# Designing an antibody against an XRE-family helix-turn-helix domain

The target was a DNA-binding transcriptional regulator from Lachnospira with an XRE-family helix-turn-helix domain; the sequence used may represent just one domain of the protein. The binding site spanned several helices and neighbouring loops, with charged, polar and hydrophobic groups side by side.

Target sequence: MNQQIGKRIKQLRTEKDLSREDLALKIGISTAQLYRIETKGANFSTETLIELCKYFNVDSNYILDGVITDYFIKNKIKDIINDWI

Starting antibody Fv: VH: DVQLQESGPSLVKPSQTLSLTCSVTGDSIRDGLWSWIRKFPGNRLEYMGYVLSPTSITYNPSLKSRISITRDTSKNQYYLDLNSVTTEDTATYYCANDIVEYWGQGTLVTVSA VL: DIVLTQSPATLSVTPGNSVSLSCRASQSVSSDLHWYQQKSHESPRLLIKYASRLESGIPSRFSGSGSGTDFTLSINSVETEDFGMYFCQQDHNDNYTFGGGTKLEIK

In silico complex, binder last:
Amino acid sequence: MNQQIGKRIKQLRTEKDLSREDLALKIGISTAQLYRIETKGANFSTETLIELCKYFNVDSNYILDGVITDYFIKNKIKDIINDWI
Amino acid sequence: DVQLQESGPSLVKPSQTLSLTCSVTGDSIRDGLWSWIRKFPGNRLEYMGYVLSPTSITYNPSLKSRISITRDTSKNQYYLDLNSVTTEDTATYYCANDIVEYWGQGTLVTVSA
Amino acid sequence: DIVLTQSPATLSVTPGNSVSLSCRASQSVSSDLHWYQQKSHESPRLLIKYASRLESGIPSRFSGSGSGTDFTLSINSVETEDFGMYFCQQDHNDNYTFGGGTKLEIK
């Protein structure tokens, strides 16, 4: 379960070509903690979840359960359009 | 399977620098968190620090003035340097990965005149 | 520093009986607490990660519980191979600490 959460976070980060150092700074955790979240299934706070959702413009259902919602699709389309411009 | 092996001197004199090498096989150290841990006589464990990347290194505050942890990804090795040792640094030194899934066998280092 | 206090220091048990080992943190570590076994002349071995997740290859007689400051490692029906030292460790912050250990010995 937690390993799948970490994989989705890593995918979101690498899709934006961010280093762990860059993302960790933006969401307010250490690089080591982000490494553990992504690769070792480490737990993280509700605050960290909120910051991830804000930064990647996704809902918690995607991060926690991998559920593809209308909100997720809408924001993904926005990201694709913005990258083309 | 990942394997870690410590190497270095077993006897060091006070005021000298203790230098140890950890050789890692079975995976690249480039994308991992690599630690040094020591066990004192009397079974007390102390986490010494880790290296994750050239810009992501953390040391135990009690050791910060005398410790250095570095890595060489081309050799798949990482290193411990502990300066100005005293007899209180006598311990078994372990290398390990994060959430310490894999431990080295440990190497006893005695600090004695 | 987050201090981990393990109790008891020594626990004597007859094989077949069940035991519980305690680890108390000086401040909350959420569920960022791990349990290790170390037998004589061996390196430590990870048993339980994140308070309650059994590591692959570890017998199901081992279990962990707790969160925040109070954690327990339980061994149902202790076997002779289980005797040795047990340590808790936290990685809630970058200054990782270990407990002082509990020695599990034959009664």

All structures and outcomes here were computed, and none was measured experimentally. Numbering is sequential along each chain, and antibody residues are always marked heavy-chain or light-chain.

In the starting model, the heavy chain met target R20, E21, T31, A32, Y35, R36 and K40. The light chain also reached target R36, along with N2 and the G41–N43 loop. Each design was made from the best design so far and compared with it.

## The CDR3 loops and the heavy-chain CDR1 and CDR2

Design 1, heavy-chain I99->P + light-chain D91->V, left the prediction about level. The proline rested against target K40, which isoleucine had only grazed, while the valine gave up the aspartate's faint contacts with target Q33 and R36. Neither mutation was kept.

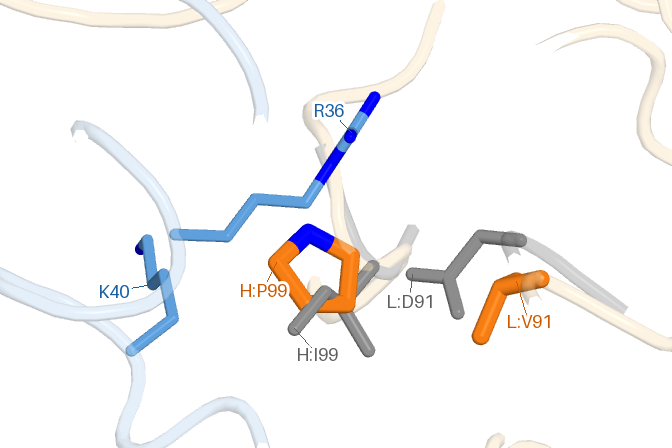
Heavy-chain I99->P + light-chain D91->V near target R36 and K40, with old side chains in gray, new ones in orange and target residues in blue. These views use one predicted model apiece and draw its polar contacts as dashes; only those that persist from model to model count as bonds in the text.

Design 2, heavy-chain T55->V, made no real difference to the modelled interaction. Valine sat against target E21, which threonine had scarcely reached, and heavy-chain S56 gained a hydrogen bond to that glutamate. These additions brought no advantage, and threonine stayed.

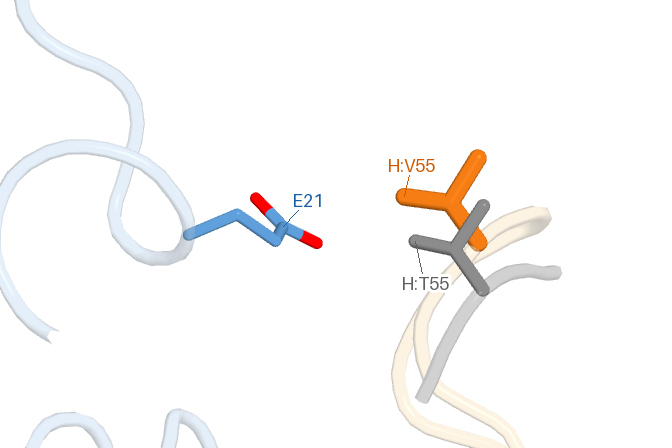
Heavy-chain T55->V beside target E21.

Design 3, heavy-chain D31->I + light-chain Y96->W, came out behind in the prediction. The aspartate had formed a salt bridge with target R20, and the tyrosine a hydrogen bond with target R36. The variant could not be placed reliably, so its contacts are unknown. Removing polar partners of both arginines may have been costly, but the mutations could not be judged separately, and both were dropped.

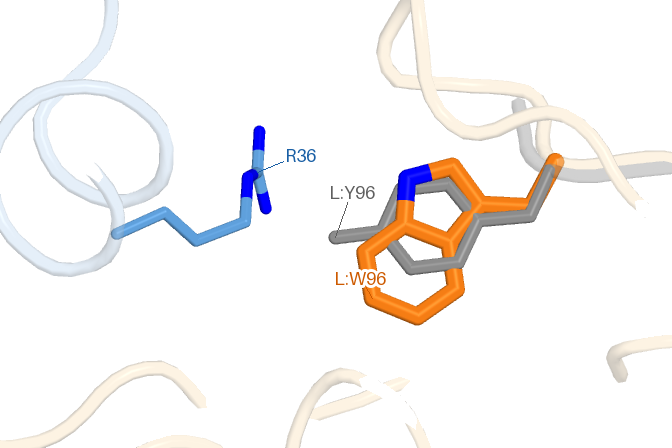
Light-chain Y96->W near target R36, with the variant laid onto the earlier design's pose.

With design 4, heavy-chain S56->F + D98->L, the modelled interaction got weaker. The serine had brushed target T31 and the aspartate had lain against target R36. No dependable pose emerged. Both mutations put larger hydrophobic groups in place of polar ones, but either could have been responsible, and the pair was discarded.

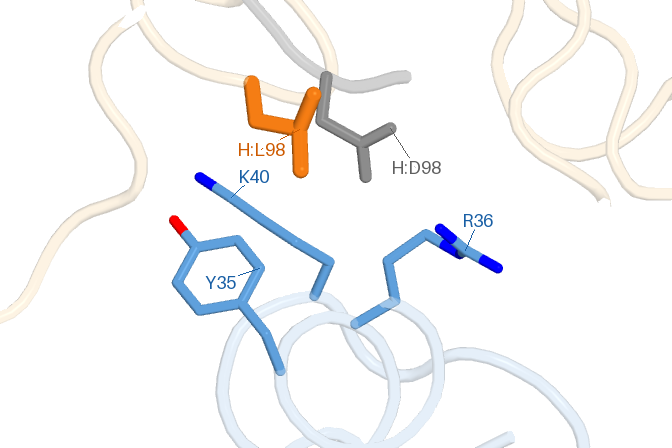
Heavy-chain D98->L near target Y35, R36 and K40.

Design 5, heavy-chain S53->Y + D98->I, finished roughly even in the prediction. The tyrosine lost the serine's hydrogen bond to target E21 and found no lasting contact. The isoleucine leaned on target Y35 instead of R36, which now met light-chain D91. A hydrophobic residue at heavy-chain 98 was therefore tolerable in this setting, though neither mutation was adopted.

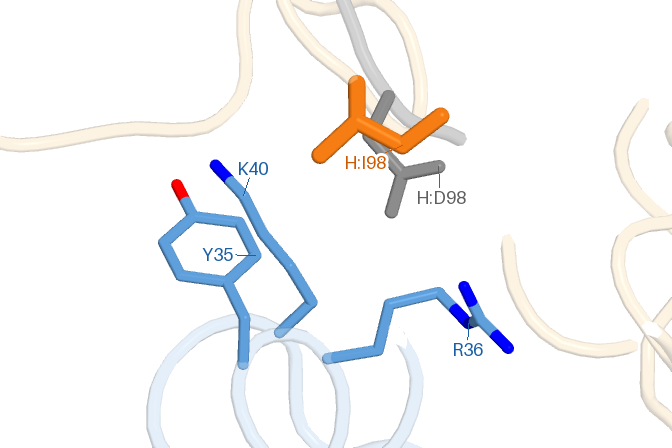
Heavy-chain D98->I among target Y35, R36 and K40.

Design 6, light-chain D91->T, left the modelled interface about as good as before and was set aside. Threonine only skimmed target R36, where aspartate had skimmed both Q33 and R36. Together with design 1, this suggested that the charge contributed little in the starting pose.

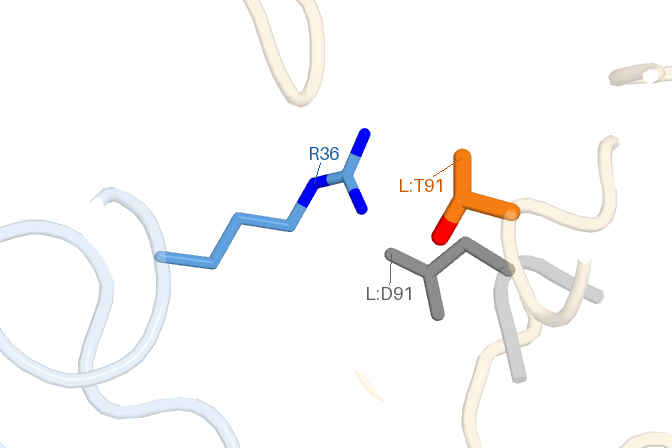
Light-chain D91->T beside target R36.

## The surface around target Y35 and the G41–N43 loop

For design 7, heavy-chain L52->M + light-chain Y50->L, the prediction hardly moved. Methionine kept the leucine's contacts with target T31 and Y35 and added A32, while the new light-chain leucine held target G41 and A42 more loosely than tyrosine had. Light-chain R53 traded its hydrogen bonds with target G41 and N43 for one to the target M1 backbone. Light-chain S30 bonded to target N43, and heavy-chain D98 met target Y35. Gains and losses may have cancelled, and the starting design remained in place.

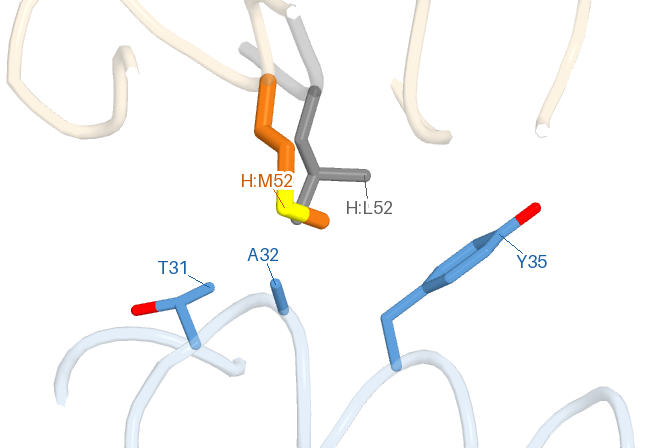
Heavy-chain L52->M against target T31, A32 and Y35.

Design 8, heavy-chain S53->Y alone, also left the modelled interaction essentially unchanged. The hydrogen bond to target E21 vanished again, as did the salt bridge between heavy-chain D31 and target R20. Heavy-chain I99 and light-chain D91 closed in on target R36, perhaps compensating. Serine was retained.

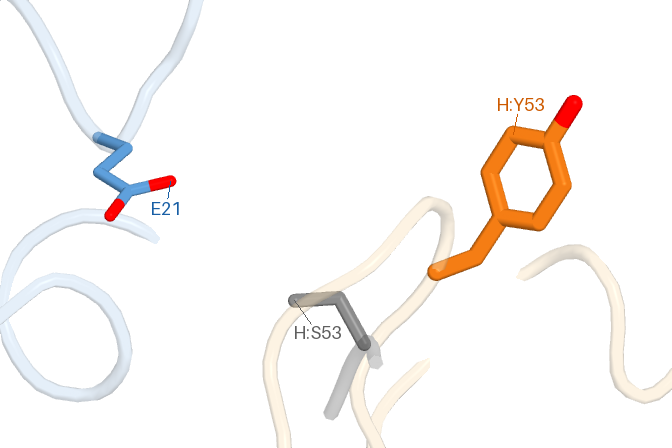
Heavy-chain S53->Y near target E21.

In design 9, heavy-chain L33->W + N97->D, the modelled interface deteriorated. The leucine had nestled against target A32 and Y35, and the asparagine had lightly touched target K40. The new pose was too uncertain to interpret. Tryptophan may have been too large, although the added charge could also have mattered. Both mutations were rejected.

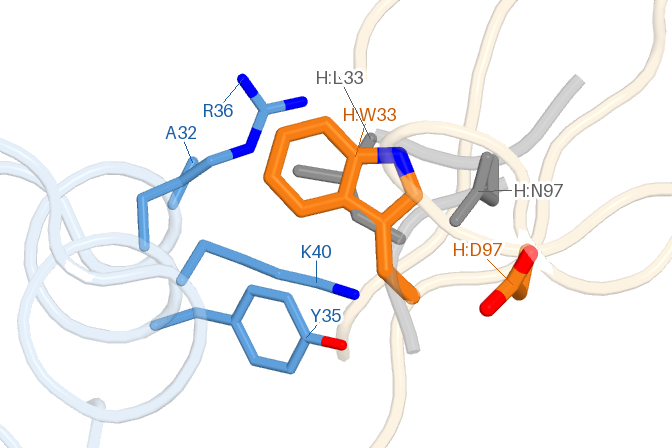
Heavy-chain L33->W + N97->D near target A32, Y35, R36 and K40.

Design 10, light-chain Y50->F, came out ahead in the prediction and became the best design so far. Tyrosine had lain over target G41 and A42, and phenylalanine lay mainly on A42. Light-chain S31 gained a hydrogen bond to target N43, and light-chain D91 settled against target R36. Since only a hydroxyl was removed, a plausible inference is that this patch suited a plain aromatic ring, which let nearby residues seat better.

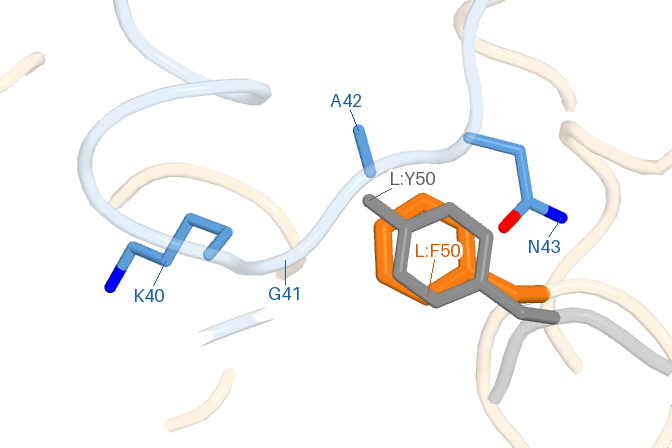
Light-chain Y50->F beside target K40, G41, A42 and N43.

Design 11, heavy-chain L33->F + light-chain S31->P, fell far behind in the prediction and was abandoned. The leucine had contacted target A32 and Y35, with its backbone hydrogen-bonded to Y35, and the serine had bonded to target N43. No trustworthy pose was found. Proline has no hydroxyl and restricts the backbone, while phenylalanine, like the earlier tryptophan, may have crowded the leucine's space. Neither aromatic was tested alone, however.

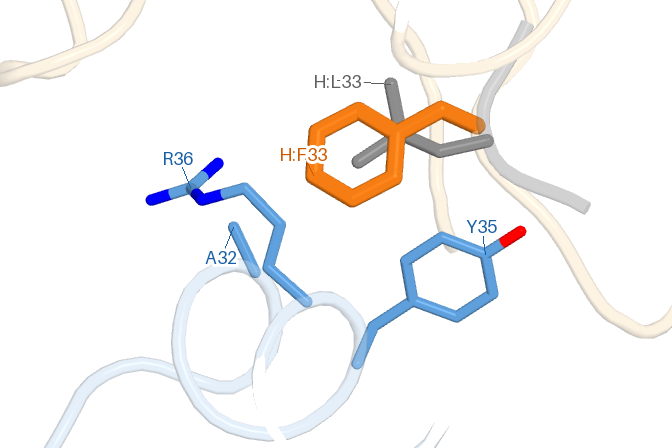
Heavy-chain L33->F near target A32, Y35 and R36.

## Polar contacts around target E21, S30 and N43

With design 12, heavy-chain T55->E + S56->T, the modelled interface improved, and both mutations were carried forward. In the best design so far, heavy-chain T55 had hydrogen-bonded to target E21, while S56 only grazed E21 and T31. The new T56 took over the bond to target E21 and pressed against target T31, a fitting use of its hydroxyl and methyl groups. Heavy-chain E55 lay against target E21 despite their like charges. Threonine offers the easier explanation, but the pair was never separated.

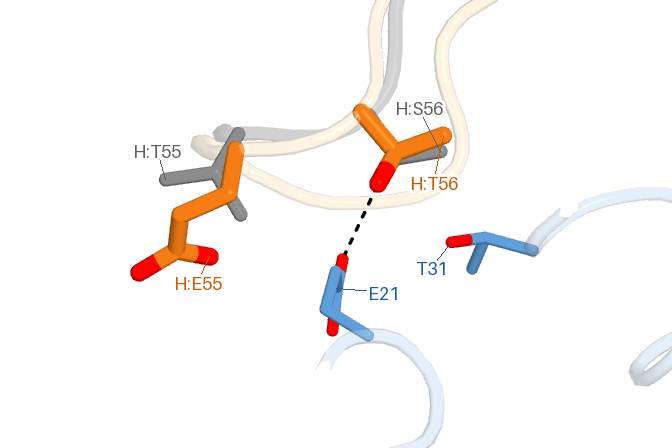
Heavy-chain T55->E + S56->T beside target E21 and T31.

The modelled interaction got stronger in design 13, heavy-chain V100->P + light-chain S31->D, which became the best design so far. The aspartate preserved the serine's hydrogen bond to target N43 and fitted more closely against it. Neither valine nor proline touched the target consistently, but nearby heavy-chain D98 gained a hydrogen bond to target Y35 and a salt bridge to target K40. Heavy-chain D98 and I99 left target R36, and light-chain F50 lost a contact with target G41. Proline may have reshaped the heavy-chain CDR3, although neither mutation can take sole credit.

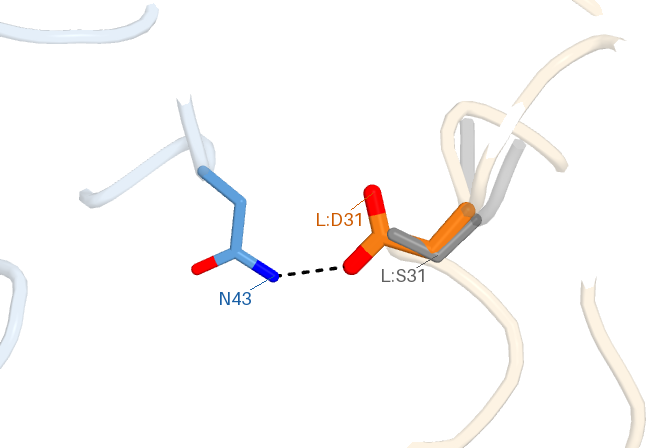
Light-chain S31->D beside target N43.

Design 14, heavy-chain S53->G + light-chain D94->Q, came out far behind in the prediction. Glycine lost the hydrogen bond to target E21, while glutamine remained as marginal near target S30 as aspartate had been. Heavy-chain L52 picked up target A32. The lost bond or a more flexible loop might account for the decline, but the light-chain charge changed too. Neither mutation was retained.

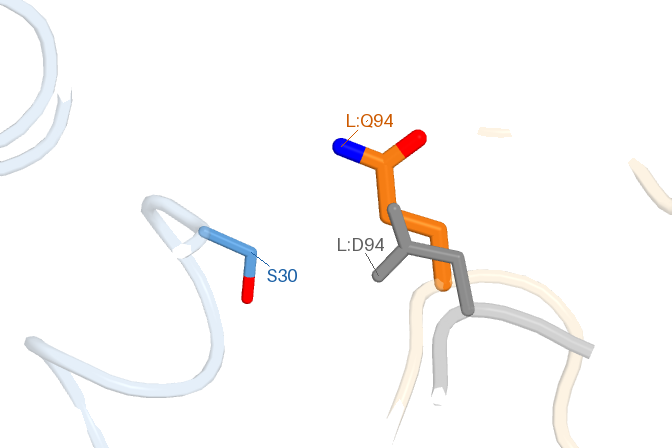
Light-chain D94->Q near target S30.

## The heavy-chain CDR2 and the contacts with target R36 and K40

Design 15, heavy-chain L52->M alone, made the modelled interaction much weaker, so leucine stayed. Methionine again added target A32 to T31 and Y35. Heavy-chain P54 moved against target E21 and heavy-chain E55 drew its charge away from it, but heavy-chain S53 lost its bond to E21 and heavy-chain L33 lost target Y35. The longer side chain apparently displaced its neighbours. Its neutral showing in design 7, alongside another mutation, suggests that the cost depended on the surrounding residues.

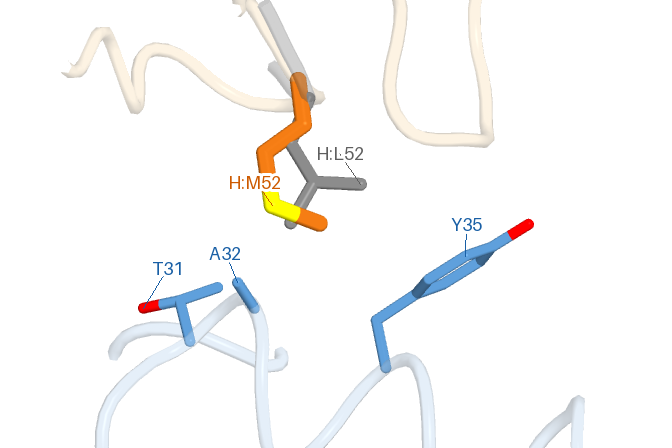
Heavy-chain L52->M near target T31, A32 and Y35.

In design 16, heavy-chain D98->F, the modelled interface deteriorated sharply, and aspartate was kept. Phenylalanine contacted target Y35, R36 and K40 and made a backbone hydrogen bond to K40, while light-chain R53 bonded to target N43. Gone were the aspartate's hydrogen bond to target Y35, its salt bridge to K40, and the salt bridge from light-chain D91 to target R36. Broader contact seemingly could not replace that polar network, which had not yet formed when isoleucine was tolerated here.

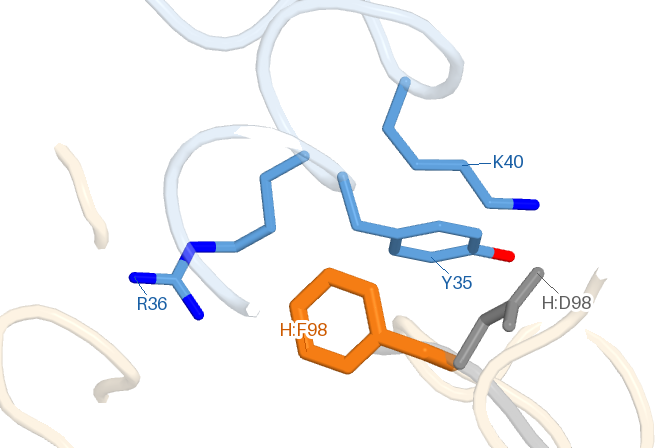
Heavy-chain D98->F among target Y35, R36 and K40.

Design 17, heavy-chain S53->K, also trailed by a wide margin in the prediction and was dropped. Lysine might have paired with target E21, but it lost the serine's hydrogen bond and merely brushed the like-charged target R20. Heavy-chain E55 slipped off target E21, and heavy-chain L52 gained target A32. Because tyrosine had been tolerated earlier, serine may have become important only as the interface changed around it.

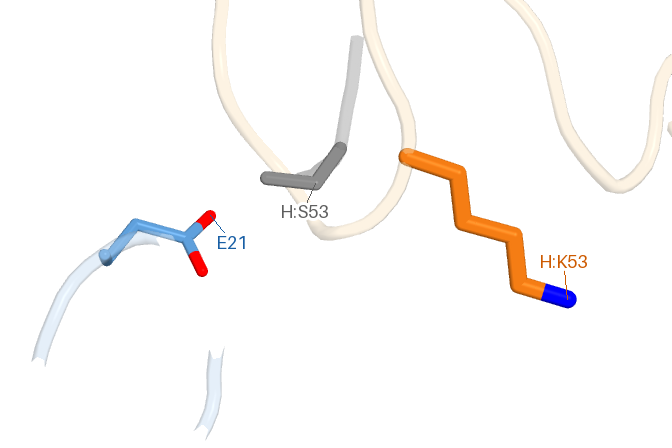
Heavy-chain S53->K near target E21.

For design 18, light-chain D91->S + Y96->R, the modelled interaction got far weaker, and neither mutation was kept. The aspartate had by now engaged target R36 through close contact, a salt bridge and a backbone hydrogen bond, and the tyrosine had bonded to the same arginine. The variant had no reliable pose. Removing a negative charge and adding a positive one beside target R36 probably made an unfavourable combination.

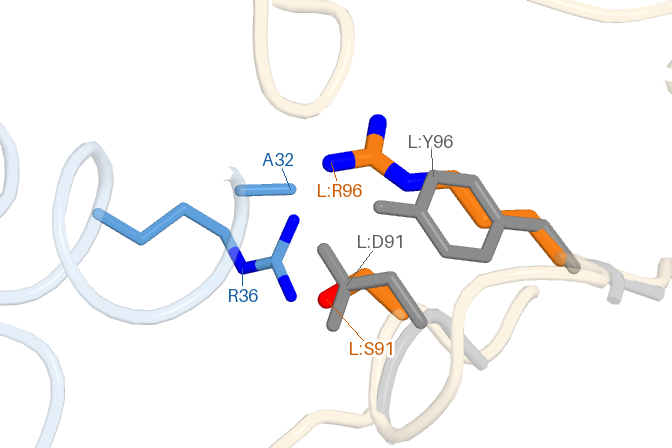
Light-chain D91->S + Y96->R near target A32 and R36, with the variant laid onto the earlier design's pose.

## The whole interface

Design 13 was the best overall, carrying heavy-chain T55->E + S56->T + V100->P and light-chain S31->D + Y50->F. It came out far ahead of the start in the prediction, with an interface modelled at moderate confidence.

Final antibody Fv: VH: DVQLQESGPSLVKPSQTLSLTCSVTGDSIRDGLWSWIRKFPGNRLEYMGYVLSPETITYNPSLKSRISITRDTSKNQYYLDLNSVTTEDTATYYCANDIPEYWGQGTLVTVSA VL: DIVLTQSPATLSVTPGNSVSLSCRASQSVSDDLHWYQQKSHESPRLLIKFASRLESGIPSRFSGSGSGTDFTLSINSVETEDFGMYFCQQDHNDNYTFGGGTKLEIK

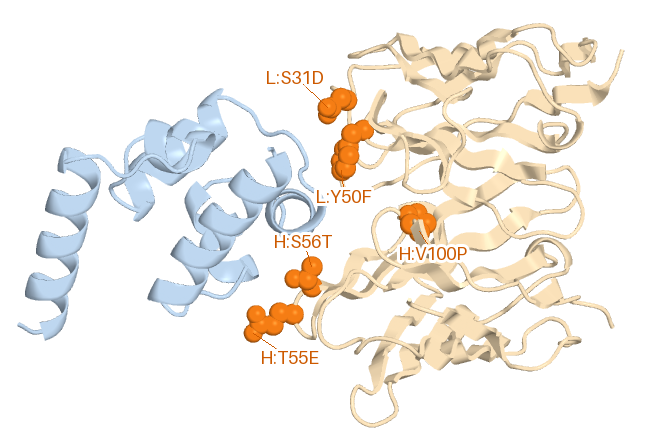
The final complex, with the target in pale blue, the antibody in pale orange and side chains that differ from the start as orange spheres.

The predictions favored acidic partners for the target's basic residues: heavy-chain D31 for R20, heavy-chain D98 and E101 for K40, and light-chain D91 for R36, supported by the hydrogen bond from light-chain Y96. Target E21 suited the small hydroxyl-bearing side chains of heavy-chain S53 and T56. Heavy-chain E55 and P100 belonged to favored pairs, but their individual value remained unknown.

On the surface formed by target T31, A32 and Y35, the models favored keeping heavy-chain L33 and L52, with heavy-chain Y50 alongside. Around target K40–N43, they favored the nonpolar ring of light-chain F50 and polar contacts from light-chain D31 and R53.

The predictions argued against methionine at heavy-chain 52, lysine at 53 and phenylalanine at 98 in the final interface. With less certainty, because these were paired mutations, they also disfavored aromatics at heavy-chain 33 and positive charge facing target R36. Overall, they favored modest changes that preserved the polar network over bulkier side chains that touched more of the target.